Fitting an antibody to a basic, partly aromatic site on a prophage protein

This site on a prophage protein mixes arginines and lysines with aromatic rings, small nonpolar patches and exposed backbone, spread over helices and loops. A binder has to accommodate the positive charges, cover the nonpolar surface and replace the hydrogen bonds of any water it displaces.

The target sequence is MEIITRIDAAKRGLKRYYTGKTCKHGHDSERWVYNGHCVECTMESNRRIRAEIKQIMINSSPQHSS

The starting antibody Fv is VH: EVQLLESGGGVVQPGGSLRLSCAASGFTFSDYFMNWVRQAPGRGLEWVSAILGSNSYIYYADSVKGRFTISRDNSKNTLYLQMNSLRAEDTAVYYCAKTIFDEDSDDPSDTFDYWGQGTLVTVSS VL: DIVMTQSPLSLPVTPGEPASISCRSSQSVLLGKSYNYLDWYLQKPGQSPQLLIYLASDRASGVPDRFSGSGSGTDFTLKISRVEAEDVGVYYCMQNFNPPYTFGQGTRLEIK

Predicted complex (target, then binder):
């Protein structure tokens, strides 16, 4: 991935940028220009939230076969 | 030494306009995202606007959208806030603020590490 | 908008004693496991705000180690281990997870 600073990406209208550095969680990932967040951290957080919602829905559902 | 100096405040009637300026020195202005934050007399802080570049990433608080325009002139190291259709609730001290430099950090955040002294805007009928 | 709620709003403290200020967000400001996008600012009387803590727990340059930040997700705390006279002012938390950025209403710390 090409190294592009956040400010340069913002000037160019890009949605993501890449620092060439890993984030605090070890991802070698692009970052969103919008908020500076690691894209992979965002995806992991979204996957965790979806899994938690699914588990709450499973736990709240009537079960017919146990 | 980082310095931010706001100017352009004054007294204006409701419906009027003012243009605020923030003169920056002591850092490479074009490399940093800039913000306006205001504080009504005796009240708390309210974020107003940010500019993350010259043309693509500009954000406003809902209270000022459509009335205020943030801009910057990197050749003059100056941040601007054009305020139109001013209301009594816009009365405040207006600060400019610089975000922390995040390109040399593994942990970027939109944190305001330097603030100007502020300029007073009074909207009075 | 993410609403930031501070308590207490007024905090009289005897010099040399600890102080604690709470900040709650209406939505989580946590990214991943440990990025908490929560800053603390101090506005001393007659001055502009100054940064104390960023990313919930990181002290800004020059901030004494008697200031500490903690918390995660929606609940955050600023602690002063031993209040000094120069600590008087209004303390604000701010979330910067996403624009629009929002501040708490402030906690006025005073010497009693």
């Amino acid at each position: 991935m090409e190294i592009i600073t956040r400010i340069d990406a913002a000037k160019r209208g890009l949605k993501r940028y890449y620092t060439g550095k890993t984030c605090k969680h070890g991802h070698d990932s692009e970052r969103w220009v919008y908020n500076g967040h690691c894209v992979e951290c965002t995806m992991e957080s979204n996957r965790r939230i979806r899994a938690e919602i699914k588990q709450i829905m499973i736990n709240s559902s009537p079960q017919h076969s146990s | 030494e980082v310095q931010l100096l706001e100017s352009g405040g004054g007294v204006v009637q409701p419906g009027g306009s003012l243009r605020l300026s923030c003169a920056a020195s002591g850092f490479t202005f074009s490399d940093y995202f800039m913000n306006w934050v205001r504080q009504a007399p005796g009240r708390g802080l309210e974020w107003v606007s940010a500019i993350l570049g010259s043309n693509s990433y500009i954000y406003y608080a809902d209270s000022v959208k459509g009335r205020f325009t943030i801009s910057r002139d990197n050749s003059k190291n100056t941040l601007y806030l054009q305020m139109n259709s001013l209301r009594a609730e816009d009365t405040a001290v207006y600060y400019c603020a610089k975000t922390i430099f995040d390109e040399d950090s593994d942990d970027p955040s939109d944190t305001f590490d330097y603030w100007g002294q502020g300029t007073l805007v009074t909207v009075s009928s | 908008d993410i609403v930031m709620t501070q308590s207490p709003l007024s905090l009289p403290v005897t010099p040399g004693e600890p102080a604690s200020i709470s900040c709650r967000s209406s939505q989580s400001v946590l990214l991943g496991k440990s990025y908490n996008y929560l800053d603390w600012y101090l506005q001393k009387p007659g001055q502009s705000p100054q940064l104390l803590i960023y990313l919930a727990s990181d002290r800004a340059s020059g901030v004494p180690d008697r200031f500490s930040g903690s918390g995660s997700g929606t609940d955050f705390t600023l602690k002063i281990s031993r209040v000094e006279a120069e600590d008087v002012g209004v303390y604000y938390c701010m979330q910067n997870f996403n624009p629009p950025y929002t501040f708490g209403q402030g906690t006025r710390l005073e010497i009693k």

All structures and binding outcomes here are predictions, with no measured affinity behind them. Residues are numbered sequentially along each chain, not by an antibody scheme. Each step mutates the reference, meaning the best design so far.

Step 1. What does heavy D106G plus light L31P + S34R do?

Prediction: severely damaging, with no reliable pose. In the reference, heavy D106 makes a backbone hydrogen bond with target R31, light L31 rests on target H37, C41 and T42, and light S34 hydrogen-bonds to target H25. Proline may distort CDR-L1, and arginine adds positive charge near a basic surface.

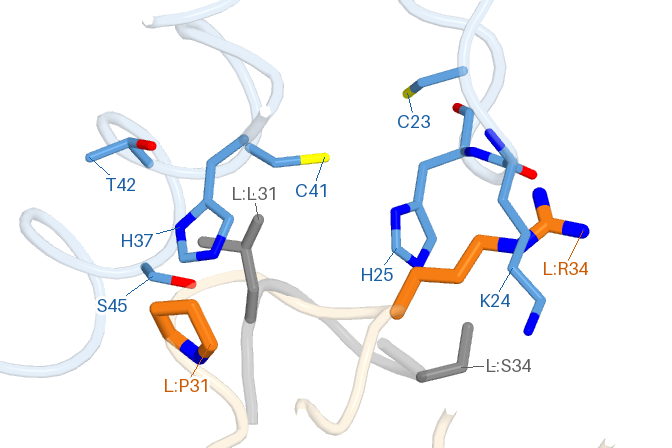
Light L31P + S34R overlaid on the reference pose near target H25, H37 and C41, with old side chains gray, new ones orange and the target blue. Throughout, dashed lines are the polar contacts of just the one model drawn; the description keeps to bonds found in a majority of the models.

Step 2. How does heavy F33L + S56G plus light L31E + Y37D fare?

Prediction: highly damaging, and the complex cannot be placed with confidence. Heavy F33 covered target R6 and I7, heavy S56 bonded to the target A10 backbone, and both light residues touched target H37. Burying carboxylates where leucine and a ring sat is probably costly.

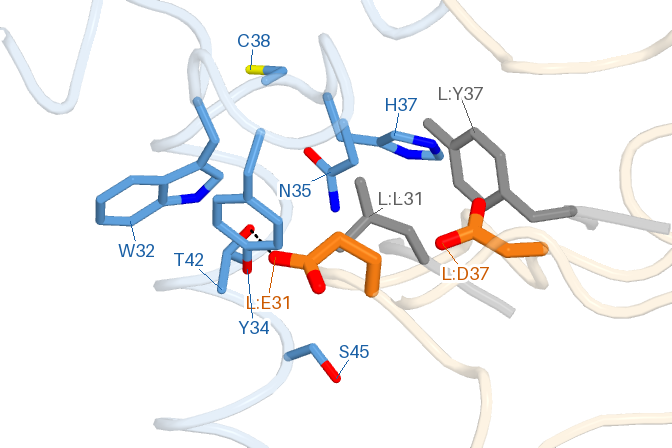
Light L31E + Y37D near target H37, C38 and T42.

Step 3. What follows from heavy Y32H + T99A + I100R?

Prediction: advantageous, so this becomes the reference. None of these CDR-H1 and CDR-H3 positions touches the target steadily, before or after. Contacts do not explain the gain, though loop shape might.

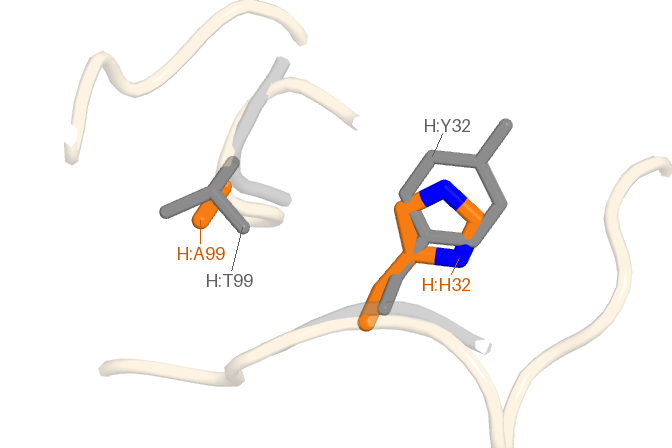
Heavy Y32H + T99A, with no target residue close enough to draw.

Step 4. What about heavy Y59L plus light Y35R?

Prediction: strongly damaging, leaving the pose uncertain. Heavy Y59 only grazed target Y34, but light Y35 lay across target C23, K24, H25 and C41 and bonded to the K24 backbone. An arginine beside that lysine may be repelled.

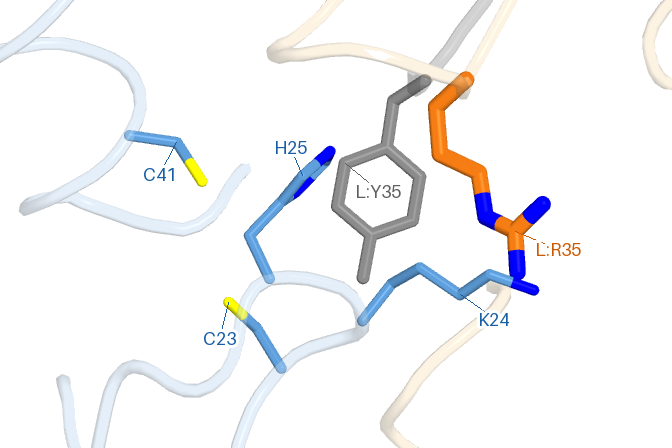
Light Y35R beside target C23, K24, H25 and C41.

Step 5. How does heavy S30V + D31F + D107Y compare?

Prediction: very damaging, without a dependable pose. The old contacts were faint: heavy S30 and D31 near target I7, heavy D107 near target R31. Losing acidic groups that face a basic target, or adding bulky rings, could be responsible.

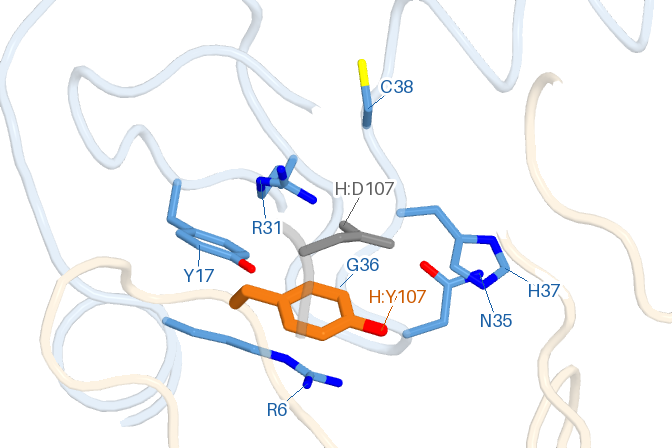
Heavy D107Y laid onto the reference pose near target R31, G36 and H37.

Step 6. What is the effect of heavy L52F + S54E?

Prediction: this CDR-H2 pair is advantageous and is carried forward. Leucine touched target I7 and A10; phenylalanine also reaches R6 and V33, apparently filling the patch better. Heavy E54 brushes target K11, where serine had no steady contact. Heavy F33 gains packing on target Y34 and heavy F101 on target R6, while heavy S56 loses its hydrogen bond.

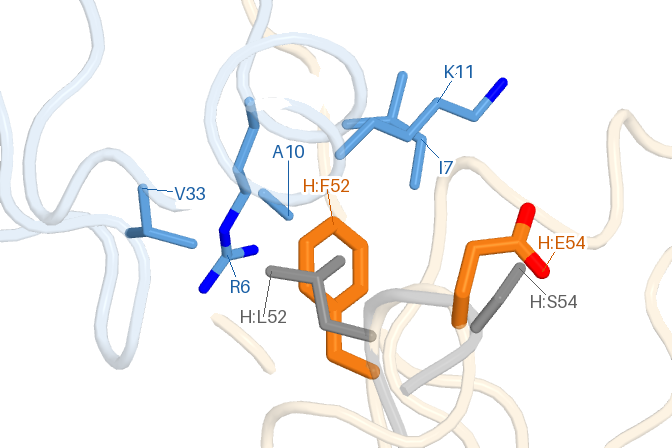
Heavy L52F + S54E with target R6, I7, A10, K11 and V33.

Step 7. What happens with heavy D102E + D110E plus light S34L + Y35L?

Prediction: advantageous, giving a new reference. Heavy E102 forms a salt bridge with target R31 that the shorter aspartate lacked, and heavy E110 preserves the bridge to target R6. Both light leucines pack on target K24 and H25. The light chain gives up side-chain hydrogen bonds there and tyrosine's reach to target C23 and C41, but position 34 keeps its backbone bond. Added acidic reach and nonpolar cover may both contribute.

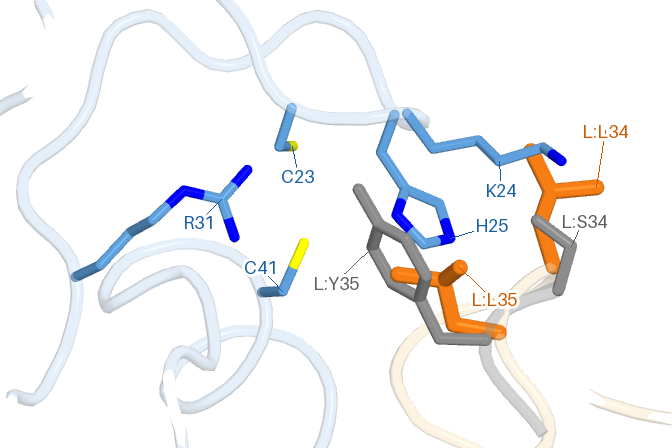
Light S34L + Y35L near target C23, K24 and H25.

Step 8. How does heavy F33H plus light G32P turn out?

Prediction: badly damaging, and no trustworthy pose emerges. Heavy F33 sat against target R6 and Y34, and histidine is smaller and more polar. Light G32 made a backbone hydrogen bond with target S45, which proline's rigid ring could disrupt.

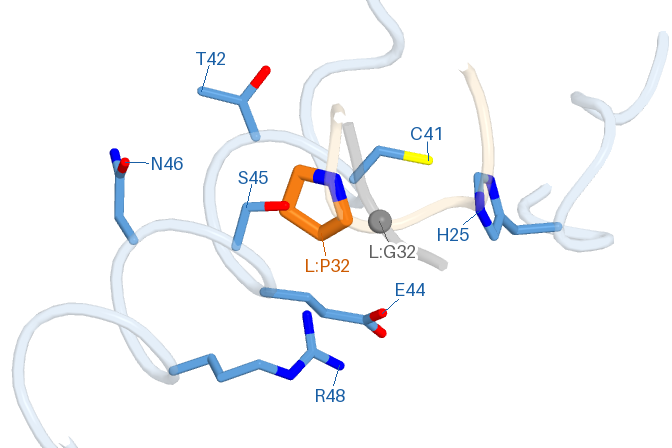
Light G32P superimposed on the reference pose near target T42, S45 and R48.

Step 9. What comes of heavy E54Q + Y57M plus light G32L + N98H?

Prediction: severely damaging, with the binding mode unresolved. Heavy Y57 covered target A10, V33 and Y34 and bonded to the L14 backbone; methionine lacks its ring and hydroxyl. Heavy E54 loses its charge beside target K11, light N98's hydrogen bonds to target Y34 and N35 are at risk, and leucine may crowd target S45.

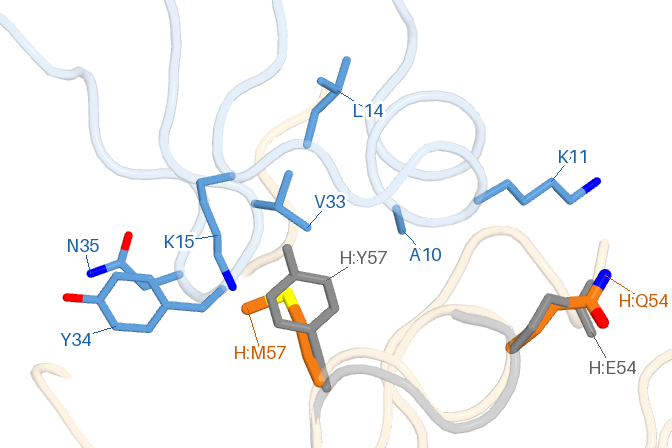
Heavy E54Q + Y57M on the reference pose near target K11, L14, V33 and Y34.

Step 10. What does heavy S30N plus light L34A do?

Prediction: the pair is tolerated, ranking about level, and the reference stays. Heavy position 30 still skims target I7. Light A34 loses leucine's packing on target K24 and H25 but retains the backbone bond to H25, suggesting that this packing is dispensable.

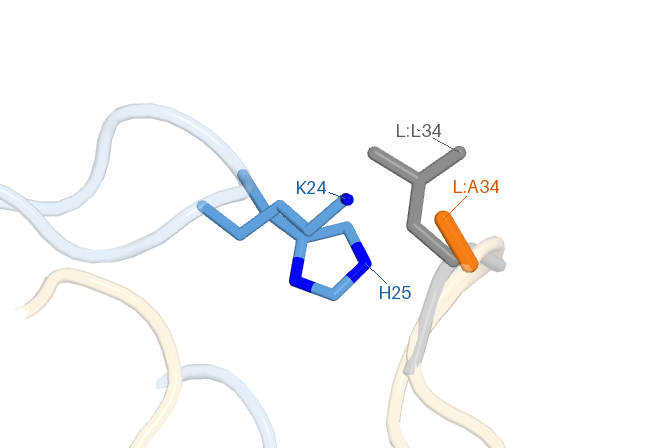
Light L34A beside target K24 and H25.

Step 11. How does heavy Y59F plus light Y37S + F97Q fare?

Prediction: strongly damaging. Heavy F59 still meets target Y34. However, light S37 scarcely reaches target H37, and light Q97 trades packing and a backbone bond at H37 for a backbone bond to target N35. Heavy Y57 also leaves target Y34, and light L35 leaves target K24 and H25. Stripping the rings from around H37 plausibly shifts the interface.

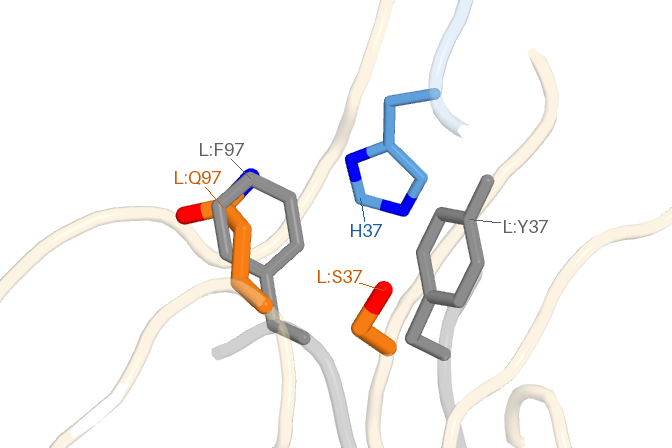
Light Y37S + F97Q around target H37.

Step 12. What about heavy S30T + F33Y plus light L31T + Y37F?

Prediction: highly damaging, with no credible pose. Heavy S30 was peripheral, but heavy F33 gains a hydroxyl where it packed on target R6 and Y34. Beside target H37, light Y37 loses its hydroxyl and light L31 becomes shorter and polar. The fit may be too close for such changes, though the old contacts identify no culprit.

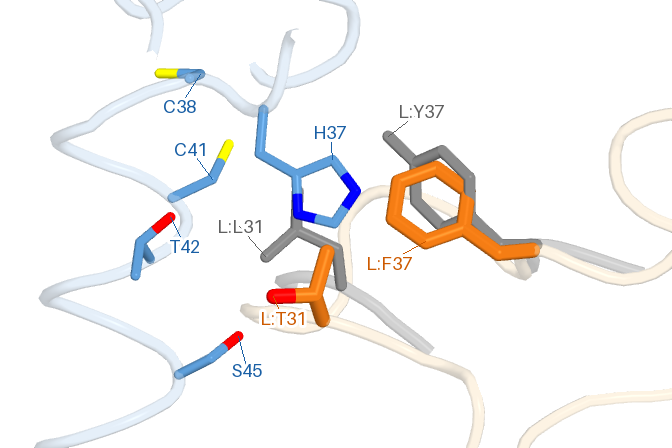
Light L31T + Y37F overlaid on the reference pose near target H37 and C41.

Step 13. What follows from heavy S56I + E110I plus light L31T + G32E?

Prediction: very damaging, and the pose is again unreliable. Heavy S56 hardly touched target A10, but isoleucine at heavy 110 cannot form the salt bridge to target R6. The light mutations may weaken packing on target H37 and C41 and crowd S45.

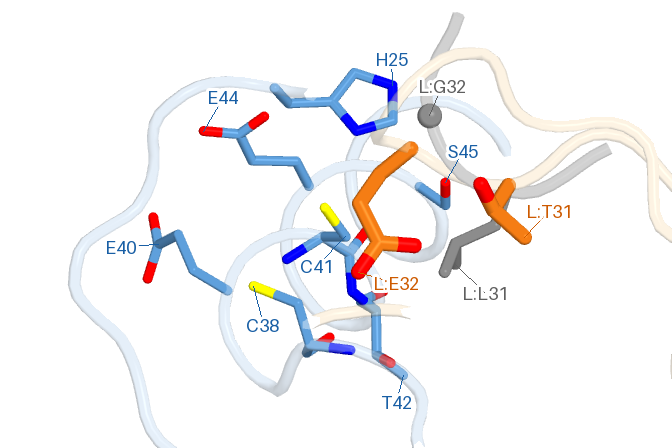
Light L31T + G32E laid onto the reference pose near target C41, T42 and S45.

Step 14. How does heavy E102D plus light G32F + L35Y + F97N compare?

Prediction: severely damaging, with no settled pose. The acid that paired with target R31 is shortened, a ring replaces the glycine at target S45, and light F97's ring leaves target H37. Tyrosine at light 35, beside target K24 and H25, served in earlier references and seems the least likely cause.

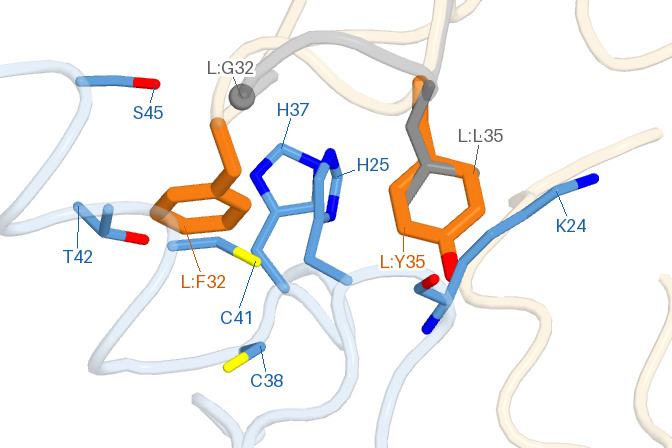
Light G32F + L35Y on the reference pose near target K24, H25 and S45.

Step 15. What happens with heavy F33I plus light L31V + K33H + F97L?

Prediction: badly damaging, although many contacts survive. Light V31 and L97 keep their predecessors' partners, and light H33 packs on target H25 while removing a positive charge near target R48. Heavy I33 touches target R6 and I7 instead of R6 and Y34, and heavy F52 loses target I7 and A10. That rearrangement, or looser packing by smaller side chains, may explain the drop.

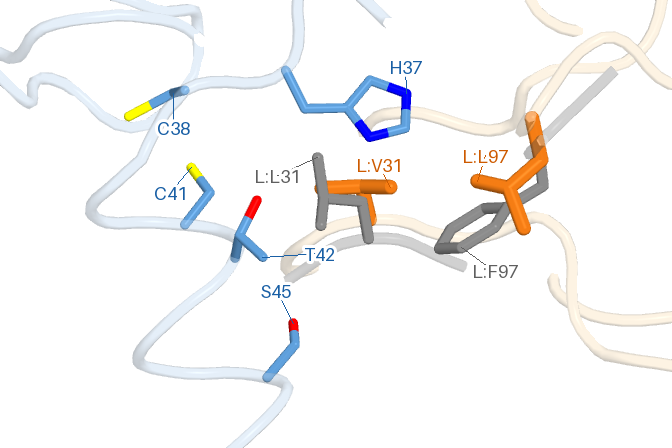
Light L31V + F97L near target H37 and C41.

Step 16. What is the effect of heavy E102D plus light L34F?

Prediction: damaging, plainly but not severely. Light F34 keeps leucine's contacts with target K24 and H25, and light K33 gains packing on H25. Heavy D102 loses the salt bridge to target R31, the likelier cause, since aspartate also fell short before step 7.

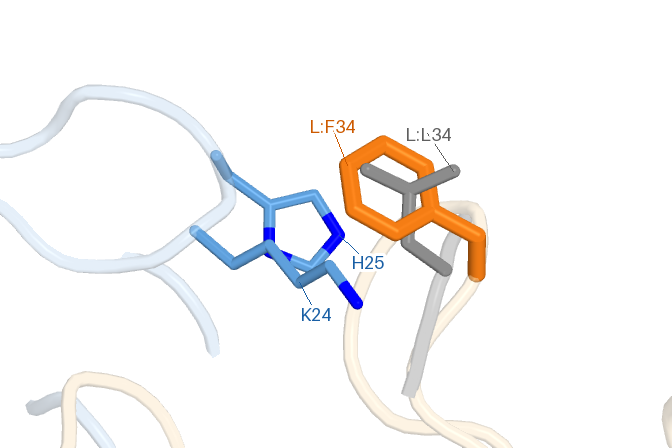
Light L34F beside target K24 and H25.

The best design is the step 7 reference, carrying heavy Y32H + L52F + S54E + T99A + I100R + D102E + D110E plus light S34L + Y35L. Its interface is confidently modelled, and it is predicted to bind far better than the start.

Its sequence is VH: EVQLLESGGGVVQPGGSLRLSCAASGFTFSDHFMNWVRQAPGRGLEWVSAIFGENSYIYYADSVKGRFTISRDNSKNTLYLQMNSLRAEDTAVYYCAKARFEEDSDDPSETFDYWGQGTLVTVSS VL: DIVMTQSPLSLPVTPGEPASISCRSSQSVLLGKLLNYLDWYLQKPGQSPQLLIYLASDRASGVPDRFSGSGSGTDFTLKISRVEAEDVGVYYCMQNFNPPYTFGQGTRLEIK

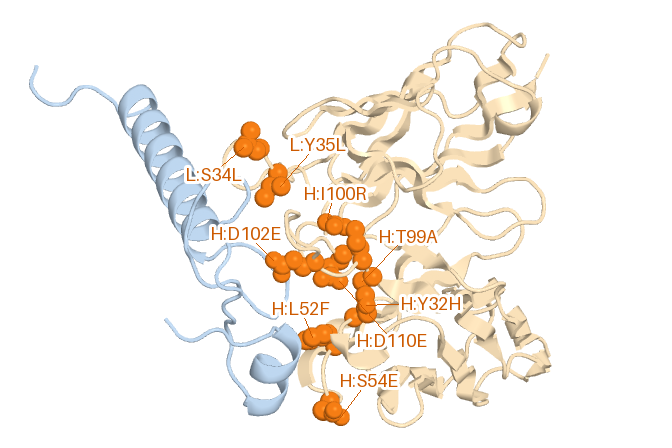
The final complex, with the target pale blue, the binder pale orange and mutated side chains as orange spheres.

Because mutations came in groups, each position's role remains an inference. The predictions favor acids facing the target's arginines: glutamate at heavy 102 and aspartate at heavy 107 for R31, and an acid at heavy 110 for R6. They favor aromatic rings at heavy 33, 52, 57 and 59 over the target patch formed by R6, I7, A10, V33 and Y34.

On the light chain, they favor L31, Y37 and F97 around target H37, glycine at 32 against target S45, and N98 bonding to target Y34 and N35. Leucine or tyrosine at light 35 covers target K24 and H25, while light 34 accepts leucine or alanine with its backbone bond intact. They argue against shortening heavy E102, replacing heavy F33 or light G32, putting smaller or more polar residues around target H37, and placing arginine beside target K24 and H25.